Mutations in a minibinder against a bacterial AAA domain-containing protein

The target is a bacterial AAA domain-containing protein: MRIISVCNQKGGCGKTTTVINVAAGLAKLGQRVLVVDLDSQCNATTGLGIDTSEIEKSVFELLVEPKKTNLEDVILETQYENLHIAPASIELSEFESRMAGEIGRENRLKKALLPLHSLYDFIILDTPPSLGLLSVNALNAANEVQIALQAHPFAFDGLNLLLETISLIKEELNPKLKITGLVVTMFDSRTKLSREIVDKVMNIELLSNCVFKTCIRQNVKLAEAVKARKSVLTYDPSCTGAEDYLSLSKEICLQNISQITPDVTANKNIETTVE

The starting binder is: SRRRVSFADHAKSGARDTYEKVLAAIAAGVERLSDKLLDRIRRAFEAFERYGDQFDDEERAIVRFLREALRAS

The predicted pose of the binder on its target:
């Protein structure tokens, strides 16, 4: 079973769109997929067609009251075959304060997911953009990090902080954690900017071996699909966004993780390369 | 509507799907099952250990077939 934390270096960079459409793409390829929505904005939850008013138990109760919360009471089917969700709630914004002083508060998600090993091929974590206790829980529970990098003038801002955080979690909590993928999003091949960002990432030694061949092209249908509470794969299956996310899902499915083993211990080289 | 997941039903469905993949591999004449398929077989056993009391006779026969396929690899 692969547990993938999807991260971005900056908020609003297509992280949630990537979670929804990779999960739907993997499910379409016959994989058993669970999305865990850790973002109090609930965007992955609503984007997969779950009405927050229908949720009796969320990820919040699973993490805060694990002895009183059964996984089967939290996990919901989606409209997509092979795709389930552990939904977020707005109360996740209170998770860190509710857990203050609790021993083992960094392990709550890891422990909650242990029983699921036999039931899913992929667990996709929609990790909040903040680097707080929820992100620590996500990175501690995950086997893999996959980075959504927007093709933007400041694309590399915050990337060093993200990589430093991953390195710290790997060193202190989760020695098996690896960066296994980076996808460039909002890509426009007609711009020098998009090409330069891809070239820069390919020259970062720590990341070059895990940059996906697929880029996610800029497409208004991606935002429209989220507003329609659907994956783009069903909202507009013929658009470039659907083509790109299905191609990305195939790349992820075919990865041999034993061949993707570079450590994230050299953040200093990334700063030199970005400049 | 009821969108809740029964883990026992999900485990049964997983075993049936794994069975179909093994049959397809045999029909294609593959000499050795892939490591991914072998891992899925092992996980079907873990699910059966937890939910096997809810499997019917056909589903139990599927798990027995998967056990023989794993031993042969």
């Amino acid at each position: 079973m692969r547990i993938i934390s999807v991260c971005n270096q900056k908020g609003g960079c297509g992280k949630t769109t990537t979670v929804i459409n990779v999960a739907a793409g993997l499910a379409k390829l016959g994989q058993r997929v669970l999305v865990v929505d850790l973002d109090s904005q609930c965007n992955a939850t609503t984007g997969l067609g779950i009405d927050t008013s229908e949720i009796e138990k969320s990820v919040f109760e699973l993490l805060v009251e694990p002895k009183k919360t059964n996984l089967e009471d939290v996990i919901l089917e989606t409209q997509y075959e092979n795709l389930h969700i552990a939904p977020a709630s707005i109360e996740l914004s209170e998770f860190e304060s509710r857990m203050a002083g609790e021993i083992g508060r960094e392990n709550r998600l890891k422990k909650a997911l242990l029983p699921l090993h036999s039931l899913y091929d992929f667990i996709i974590l929609d990790t909040p953009p903040s680097l707080g206790l929820l992100s620590v829980n996500a990175l501690n529970a995950a086997n893999e990090v996959q980075i959504a990098l927007q093709a933007h003038p400041f694309a590399f801002d915050g990337l060093n902080l993200l990589l430093e955080t991953i390195s710290l979690i790997k060193e202190e909590l989760n020695p098996k954690l690896k960066i296994t993928g980076l996808v460039v999003t909002m890509f426009d091949s007609r711009t020098k900017l998009s090409r330069e960002i891809v070239d820069k990432v390919m020259n970062i030694e720590l990341l070059s071996n895990c940059v996906f061949k697929t880029c996610i092209r800029q497409n208004v249908k991606l935002a429209e699909a989220v507003k329609a509470r659907k994956s783009v794969l069903t909202y507009d299956p013929s658009c470039t966004g659907a083509e790109d996310y299905l191609s990305l899902s195939k790349e992820i499915c075919l990865q041999n993780i034993s061949q993707i083993t570079p450590d994230v211990t050299a953040n200093k080289n990334i700063e030199t390369t970005v400049e | 509507s009821r969108r809740r997941v029964s883990f026992a039903d999900h485990a049964k469905s997983g075993a049936r799907d794994t069975y179909e993949k093994v049959l397809a591999a045999i029909a294609a004449g593959v000499e050795r099952l892939s490591d991914k398929l072998l891992d899925r077989i092992r996980r079907a056993f873990e699910a059966f250990e937890r939910y096997g009391d809810q499997f019917d006779d056909e589903e139990r026969a599927i798990v027995r077939f998967l056990r023989e396929a794993l031993r042969a690899s």

Every structure and effect here is computed, not measured, and each verdict comes from comparing predicted interfaces.

1. With the starting binder as the incumbent, the design to beat, what comes of His10 to Tyr, Glu46 to His and Tyr51 to Leu? His10, in helix 1, lies against target Arg32, His84, Leu119 and Tyr120; in helix 2, Glu46 hydrogen-bonds to target His117 and Tyr51 grazes target Leu119. The predicted effect is strongly negative. Tyr10 keeps its neighbors and bonds to target Arg32, but loses histidine's hydrogen bond to the Leu119 backbone, while His46 and Leu51 make little or no contact. These losses may outweigh the gain.

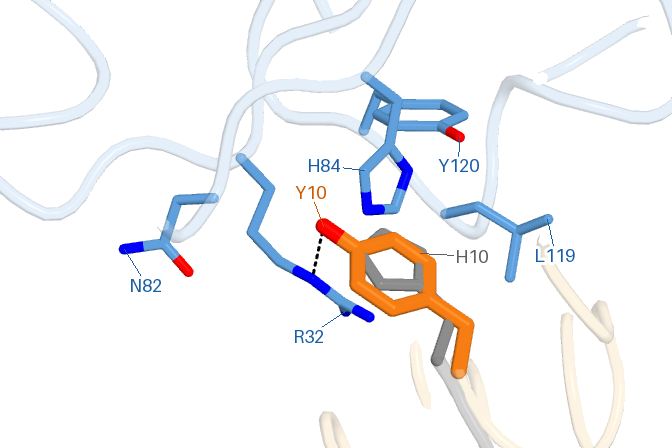
His10 to Tyr beside target Arg32, His84, Leu119 and Tyr120, with the old side chain gray, the new one orange and target residues blue. Here and below, any dashes link polar atoms that lie close in one sampled model; the text counts only contacts that most of the models share.

2. What about Arg3 to Thr, Phe7 to Lys and Ala11 to Tyr? Arg3, in the N-terminal loop, touches target Gly49, Ile50, Leu76 and Glu77. In helix 1, Phe7 nestles among target Leu71, Glu72, Ile75, Leu116 and Leu119, and Ala11 brushes that same Leu119. The calculation strongly disfavors this mutant and cannot place it reliably. A charged lysine in a largely hydrophobic pocket is a plausible cause.

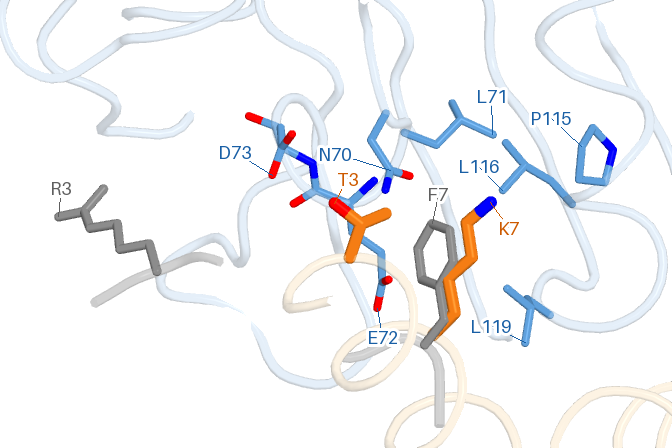
Phe7 to Lys and Arg3 to Thr, laid onto the earlier design's pose, with target Leu71, Glu72, Leu116 and Leu119.

3. How do Ser6 to Asn, Arg40 to Asp and Ser73 to Ala fare? Loop residue Ser6 skims target Glu72, Arg40 in helix 2 sits near the like-charged target Arg32, and the terminal Ser73 has no lasting contact. The predicted effect is negative. Asp40 lies near target Asp121, and neither other new residue engages the target. Reversing the charge probably exchanges one repulsion for another.

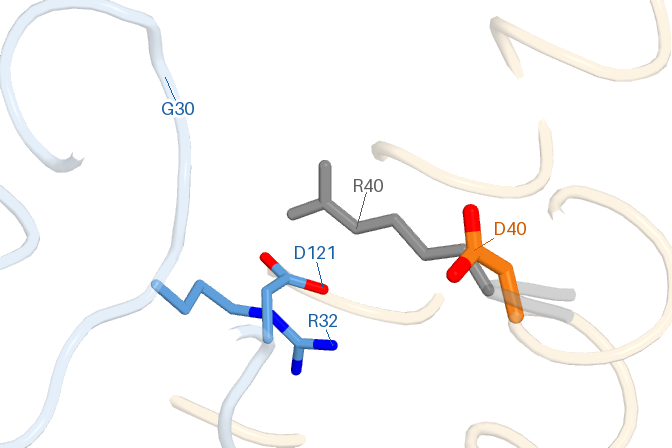
Arg40 to Asp with target Gly30, Arg32 and Asp121.

4. What follows from Arg4 to Val, Val5 to Asn and Arg40 to Leu? In the loop, Arg4 bonds to target Glu72 and Asp73, and Val5 rests on target Ile75, Leu76, Glu77 and His84; Arg40 neighbors target Arg32. This mutant is heavily disfavored, and no dependable bound arrangement emerges. Polar asparagine may suit valine's mostly nonpolar seat poorly, though the other mutations could share the blame.

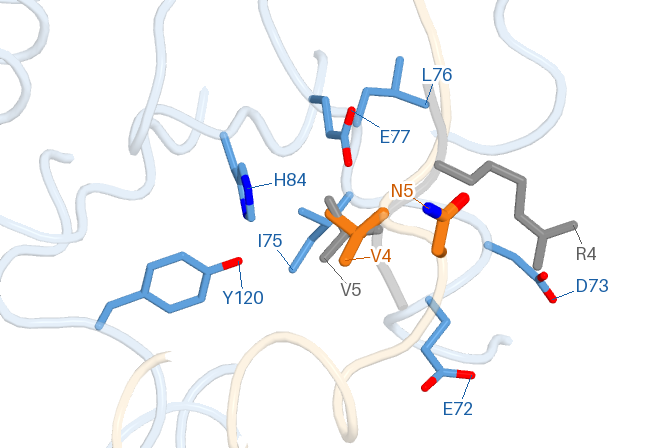
Arg4 to Val and Val5 to Asn with target Asp73, Ile75, Leu76 and His84.

5. Where do Arg3 to Tyr, His10 to Tyr and Arg40 to His lead? Arg3 reaches target Gly49, Ile50, Leu76 and Glu77, His10 occupies the patch around target His84 and Leu119, and Arg40 is near target Arg32. The calculation disfavors the combination. His40 gains a hydrogen bond to target Asp121, but Tyr3 gives up target Gly49 and Ile50, and Tyr10 again lacks the bond to target Leu119. Either loss could contribute.

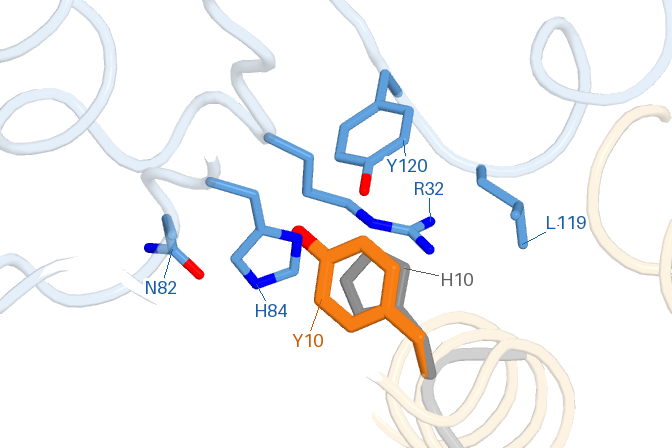
His10 to Tyr, with the old binder laid onto the new pose, among target Arg32, His84, Leu119 and Tyr120.

6. What would you expect of Phe7 to Val, Ala8 to Phe and Ala47 to Leu? Phe7 fills the target's leucine-rich pocket, while Ala8 in helix 1 and Ala47 in helix 2 just reach target Glu72 and Ser118, respectively. A large negative effect is predicted, with the binder's position left uncertain. Valine may underfill the pocket, and the two bulkier replacements may crowd the interface.

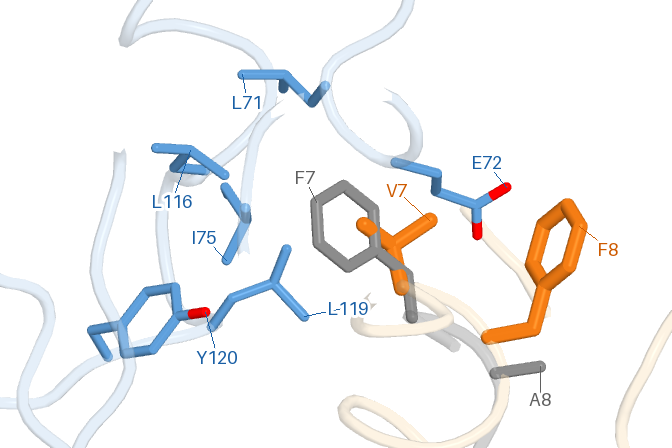
Phe7 to Val and Ala8 to Phe with target Leu71, Glu72, Ile75 and Leu116.

7. And Ala8 to Arg, His10 to Thr and Ala47 to His? The alanines lightly touch target Glu72 and Ser118, and His10 sets its ring against target Arg32, His84, Leu119 and Tyr120. The mutant is strongly disfavored. There is no trustworthy complex to inspect, but threonine may be too small to cover the surface that the ring covers.

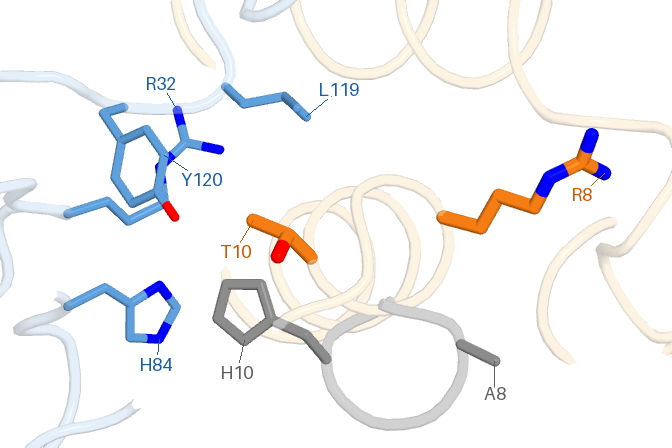
His10 to Thr and Ala8 to Arg with target Arg32, His84, Leu119 and Tyr120.

8. What does Arg4 to Tyr do alone? This loop arginine forms a salt bridge with target Asp73 and a hydrogen bond to the backbone of target Glu72. The predicted effect is positive, and the mutant becomes the incumbent. Tyr4 lies across target Asp73, Val74 and Leu76. Covering this surface with a ring seems worth more than the polar bonds, for which water competes.

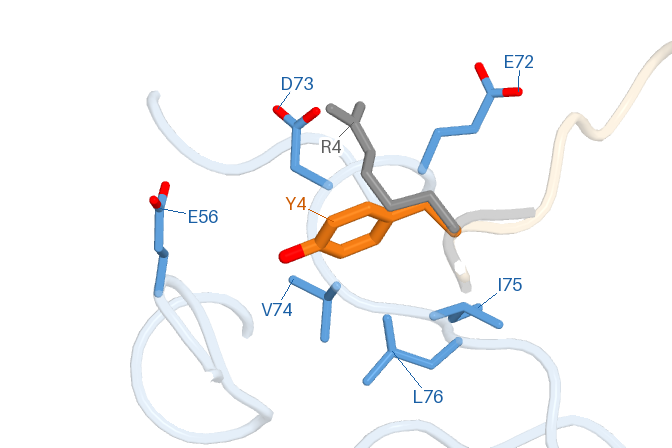
Arg4 to Tyr with target Glu72, Asp73, Val74 and Leu76.

9. How does the incumbent respond to His10 to Phe, Lys21 to Arg and Val63 to Ile? His10 bonds to the backbone of target Leu119, Lys21 in helix 1 grazes target Gly30, and Val63 in helix 3 has no stable target contact. The predicted effect is about neutral, so the incumbent stays. Phe10 keeps histidine's neighbors without its hydrogen bond, and Arg21 gains a bond to the backbone of target Gly30. These changes may cancel, or each may matter little.

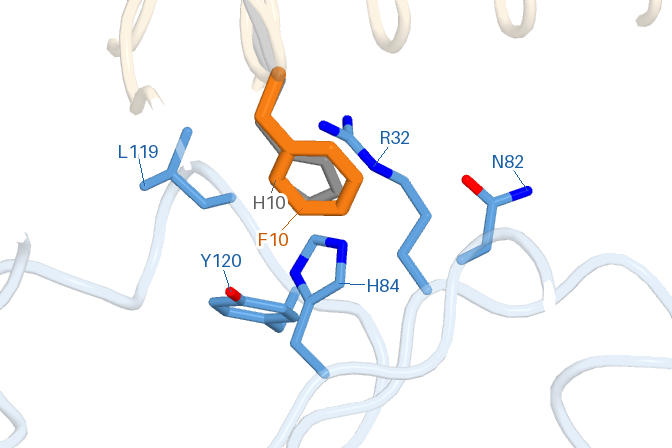
His10 to Phe with target Arg32, His84, Leu119 and Tyr120.

10. What happens with Ser6 to Asn, Lys21 to Arg and Glu46 to Ile? The first two old residues skim target Glu72 and Gly30, and Glu46 hydrogen-bonds to target His117. The calculation favors this mutant, and all three mutations carry forward. Asn6 stays peripheral, Arg21 bonds to the backbone of target Gly30, and Ile46 rests on target Ser118; binder Asp39 and Arg43 also reach target Met1. Asn6 and Arg21 have each appeared in mutants that bring no gain, which suggests a role for Ile46 without isolating it.

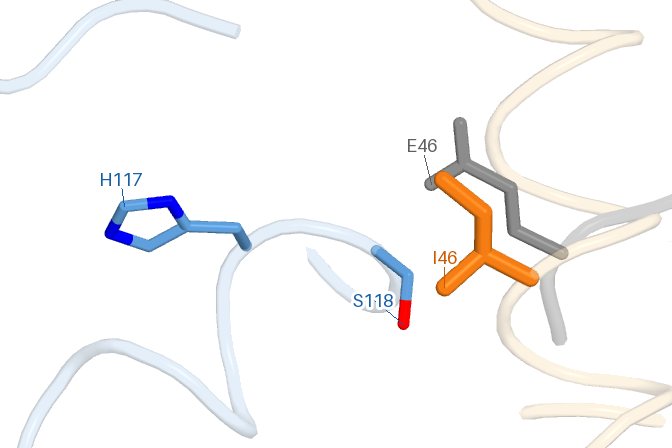
Glu46 to Ile with target His117 and Ser118.

11. What of Ser1 to Tyr, Val5 to Thr and Ile46 to Thr? Ser1 has no settled partner, Val5 sits on target Ile75, Leu76, Glu77 and His84, and Ile46 meets target Ser118. Here the predicted effect is sharply negative. Tyr1 stays free and Thr46 keeps its partner. Thr5 hydrogen-bonds to target Ile75 and His84 but loses Leu76 and Glu77, and the contacts with target Met1 disappear. New polar bonds apparently fail to repay the lost packing.

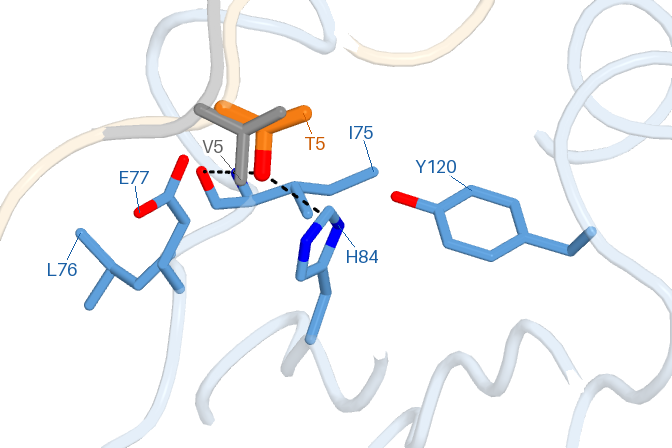
Val5 to Thr with target Ile75, Leu76, Glu77 and His84.

12. How would you judge Tyr4 to Arg, Arg40 to Asp and Arg50 to Gln? Tyr4 covers target Asp73, Val74 and Leu76, Arg40 now forms a salt bridge with target Asp121, and Arg50 in helix 2 leans on target Pro115. The set is disfavored by a wide margin. Arg4 regains its polar bonds, Gln50 bonds to target Ser118, and Asp40 faces the negative charge of target Asp121. Losing the ring and turning attraction into repulsion probably both hurt.

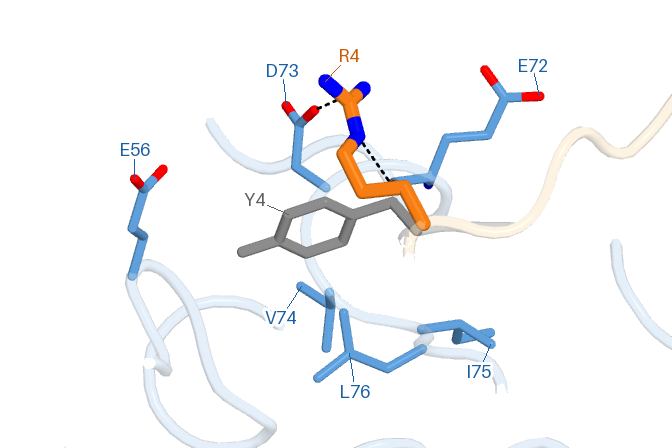
Tyr4 to Arg with target Glu72, Asp73, Val74 and Leu76.

13. What results from His10 to Phe, Lys36 to Ala and Ser73 to Gln? His10 still bonds to target Leu119, Lys36 in helix 2 bonds to the backbone of target Cys253, and Ser73 is unengaged. A positive effect is predicted, making this mutant the incumbent. Ala36 and Gln73 have no persistent contacts. Phe10 lies against target Arg32, His84, Leu119 and Tyr120, and both its backbone and binder Ser13 now hydrogen-bond to that arginine. These bonds may help, but Phe10 also appears in the neutral ninth mutant, so it cannot claim the credit alone.

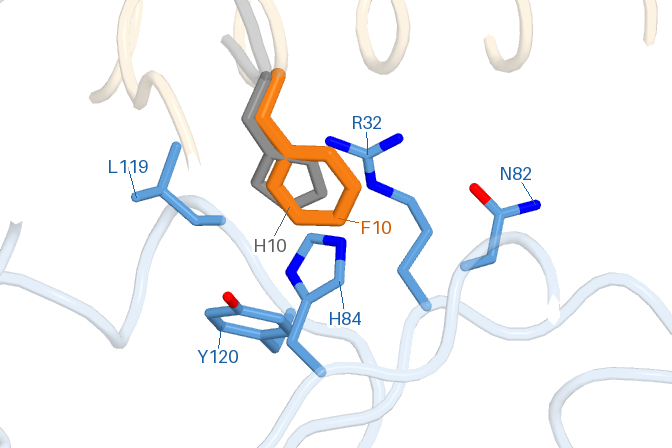
His10 to Phe among target Arg32, Asn82, His84, Leu119 and Tyr120.

14. Which way do Arg3 to Lys, Tyr4 to Ala and Phe10 to Met move the prediction? Arg3 now has a salt bridge with target Glu77, Tyr4 covers target Asp73, Val74 and Leu76, and Phe10 sits between target Arg32 and the His84 patch. The calculation strongly disfavors them. Lys3 lacks the salt bridge, Ala4 makes only glancing contact, and Met10 keeps the patch but lets go of target Arg32. Thinner contact at all three sites likely adds up.

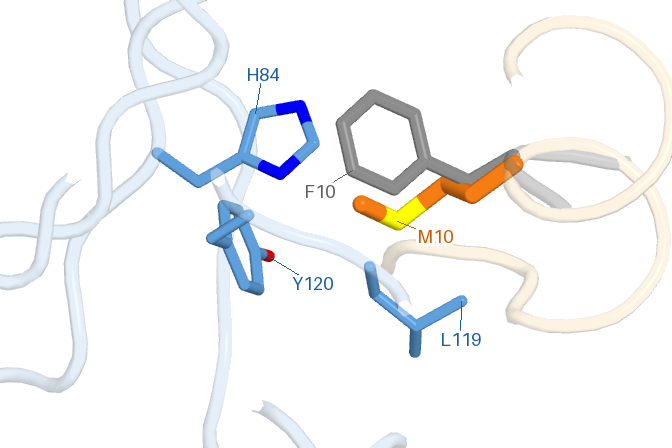
Phe10 to Met, with the old binder laid onto the new pose, beside target His84, Leu119 and Tyr120.

15. What do Arg3 to Gln, Val5 to Met and Ala11 to Tyr bring? Arg3 pairs with target Glu77, Val5 fits against target Ile75 through Glu77 and His84, and Ala11 brushes target Arg32 and Leu119. The predicted effect is large and negative, and the binder finds no convincing placement. Methionine and tyrosine may be too big for their sites, while neutral glutamine cannot form a salt bridge.

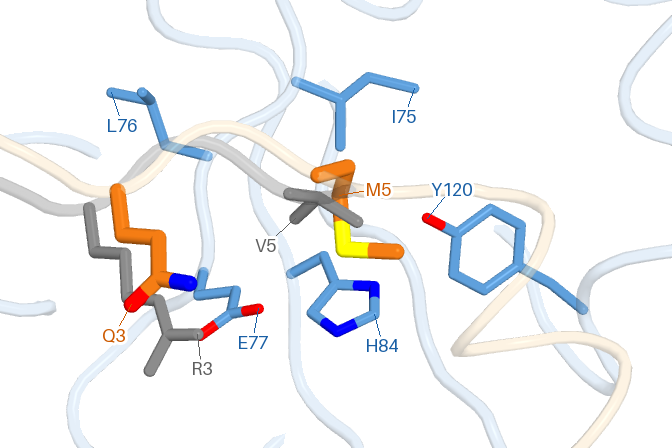
Val5 to Met and Arg3 to Gln with target Ile75, Leu76, Glu77 and His84.

16. What does Gly14 to Glu do by itself? This helix 1 glycine only just reaches target Arg32. The mutation is strongly disfavored. Glu14 forms a salt bridge with that arginine, but the arginine's hydrogen bonds to binder Phe10 and Ser13 vanish, as does the salt bridge from binder Arg3 to target Glu77. The new charge pair seems to disrupt a more valuable arrangement.

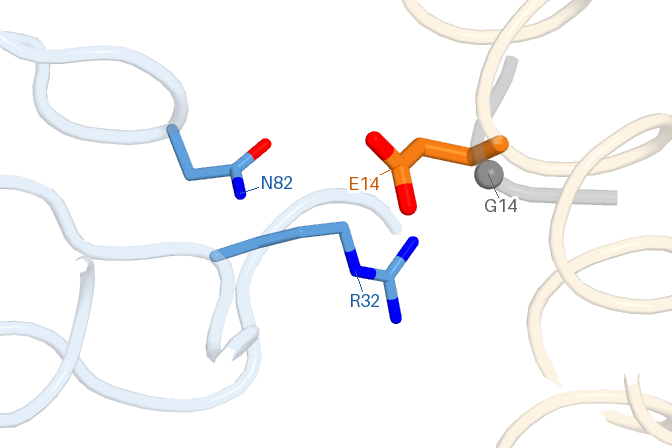
Gly14 to Glu with target Arg32 and Asn82.

17. How about Arg2 to His, Phe7 to Tyr and Arg21 to Pro? Loop residue Arg2 now touches target Gly49, Ile50 and Leu76, Phe7 fills the leucine-rich pocket, and Arg21 bonds to target Gly30. The predicted effect is strongly negative. His2 keeps only target Leu76, Pro21 loses contact, and Tyr7 bonds to target Tyr120 while leaving target Leu71. The hydroxyl may shift the ring in its pocket, and proline may distort helix 1.

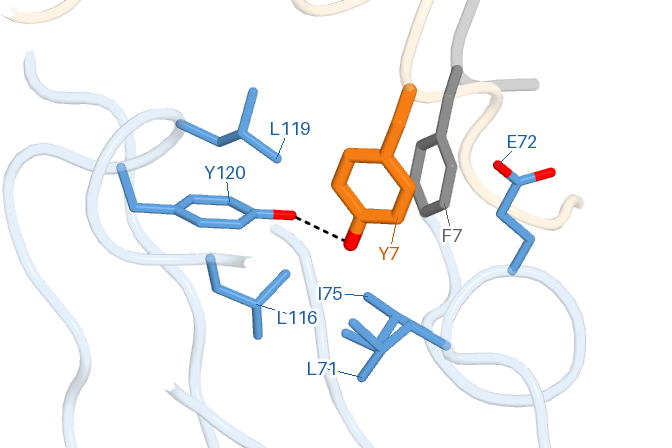
Phe7 to Tyr with target Leu71, Ile75, Leu116, Leu119 and Tyr120.

The best design is the thirteenth mutant, which the calculation favors far above the start. It carries Arg4 to Tyr, Ser6 to Asn, His10 to Phe, Lys21 to Arg, Lys36 to Ala, Glu46 to Ile and Ser73 to Gln.

Its sequence is: SRRYVNFADFAKSGARDTYERVLAAIAAGVERLSDALLDRIRRAFIAFERYGDQFDDEERAIVRFLREALRAQ

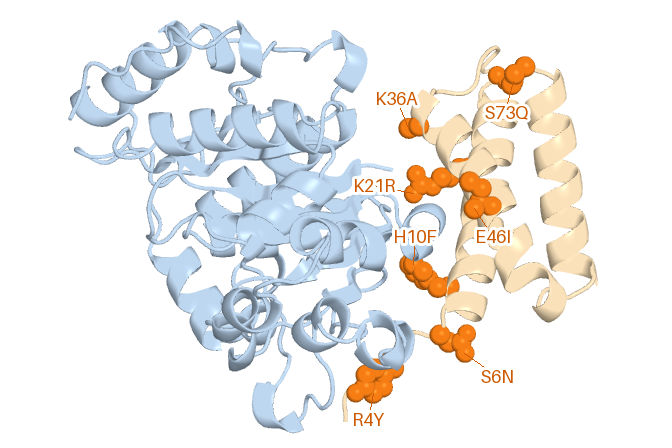
The whole final complex, with the target pale blue, the binder pale orange and side chains that differ from the start as orange spheres.

What, then, does this target want? The predictions favor a binder loop running along target Ile75 to Glu77, held by backbone hydrogen bonds, with arginines at binder positions 2 and 3, tyrosine at 4 and a compact, nonpolar valine at 5. In helix 1, they favor Phe7 in the pocket of target Leu71, Ile75, Leu116 and Leu119, and a ring at position 10, phenylalanine or histidine, beside target Arg32 and His84. Around this core, the favored design places Arg21 at target Gly30, Arg40 and Arg43 at target Asp121, and Ile46 on target Ser118.

The predictions argue against polar or larger residues at binder position 5, polar or smaller ones at 7, tyrosine or the loss of the ring at 10, and acids at 14 or 40. Only Arg4 to Tyr and Gly14 to Glu are tested alone, so the other preferences are inferred from combinations. Both single mutations suggest judging a salt bridge by the packing and hydrogen bonds it displaces.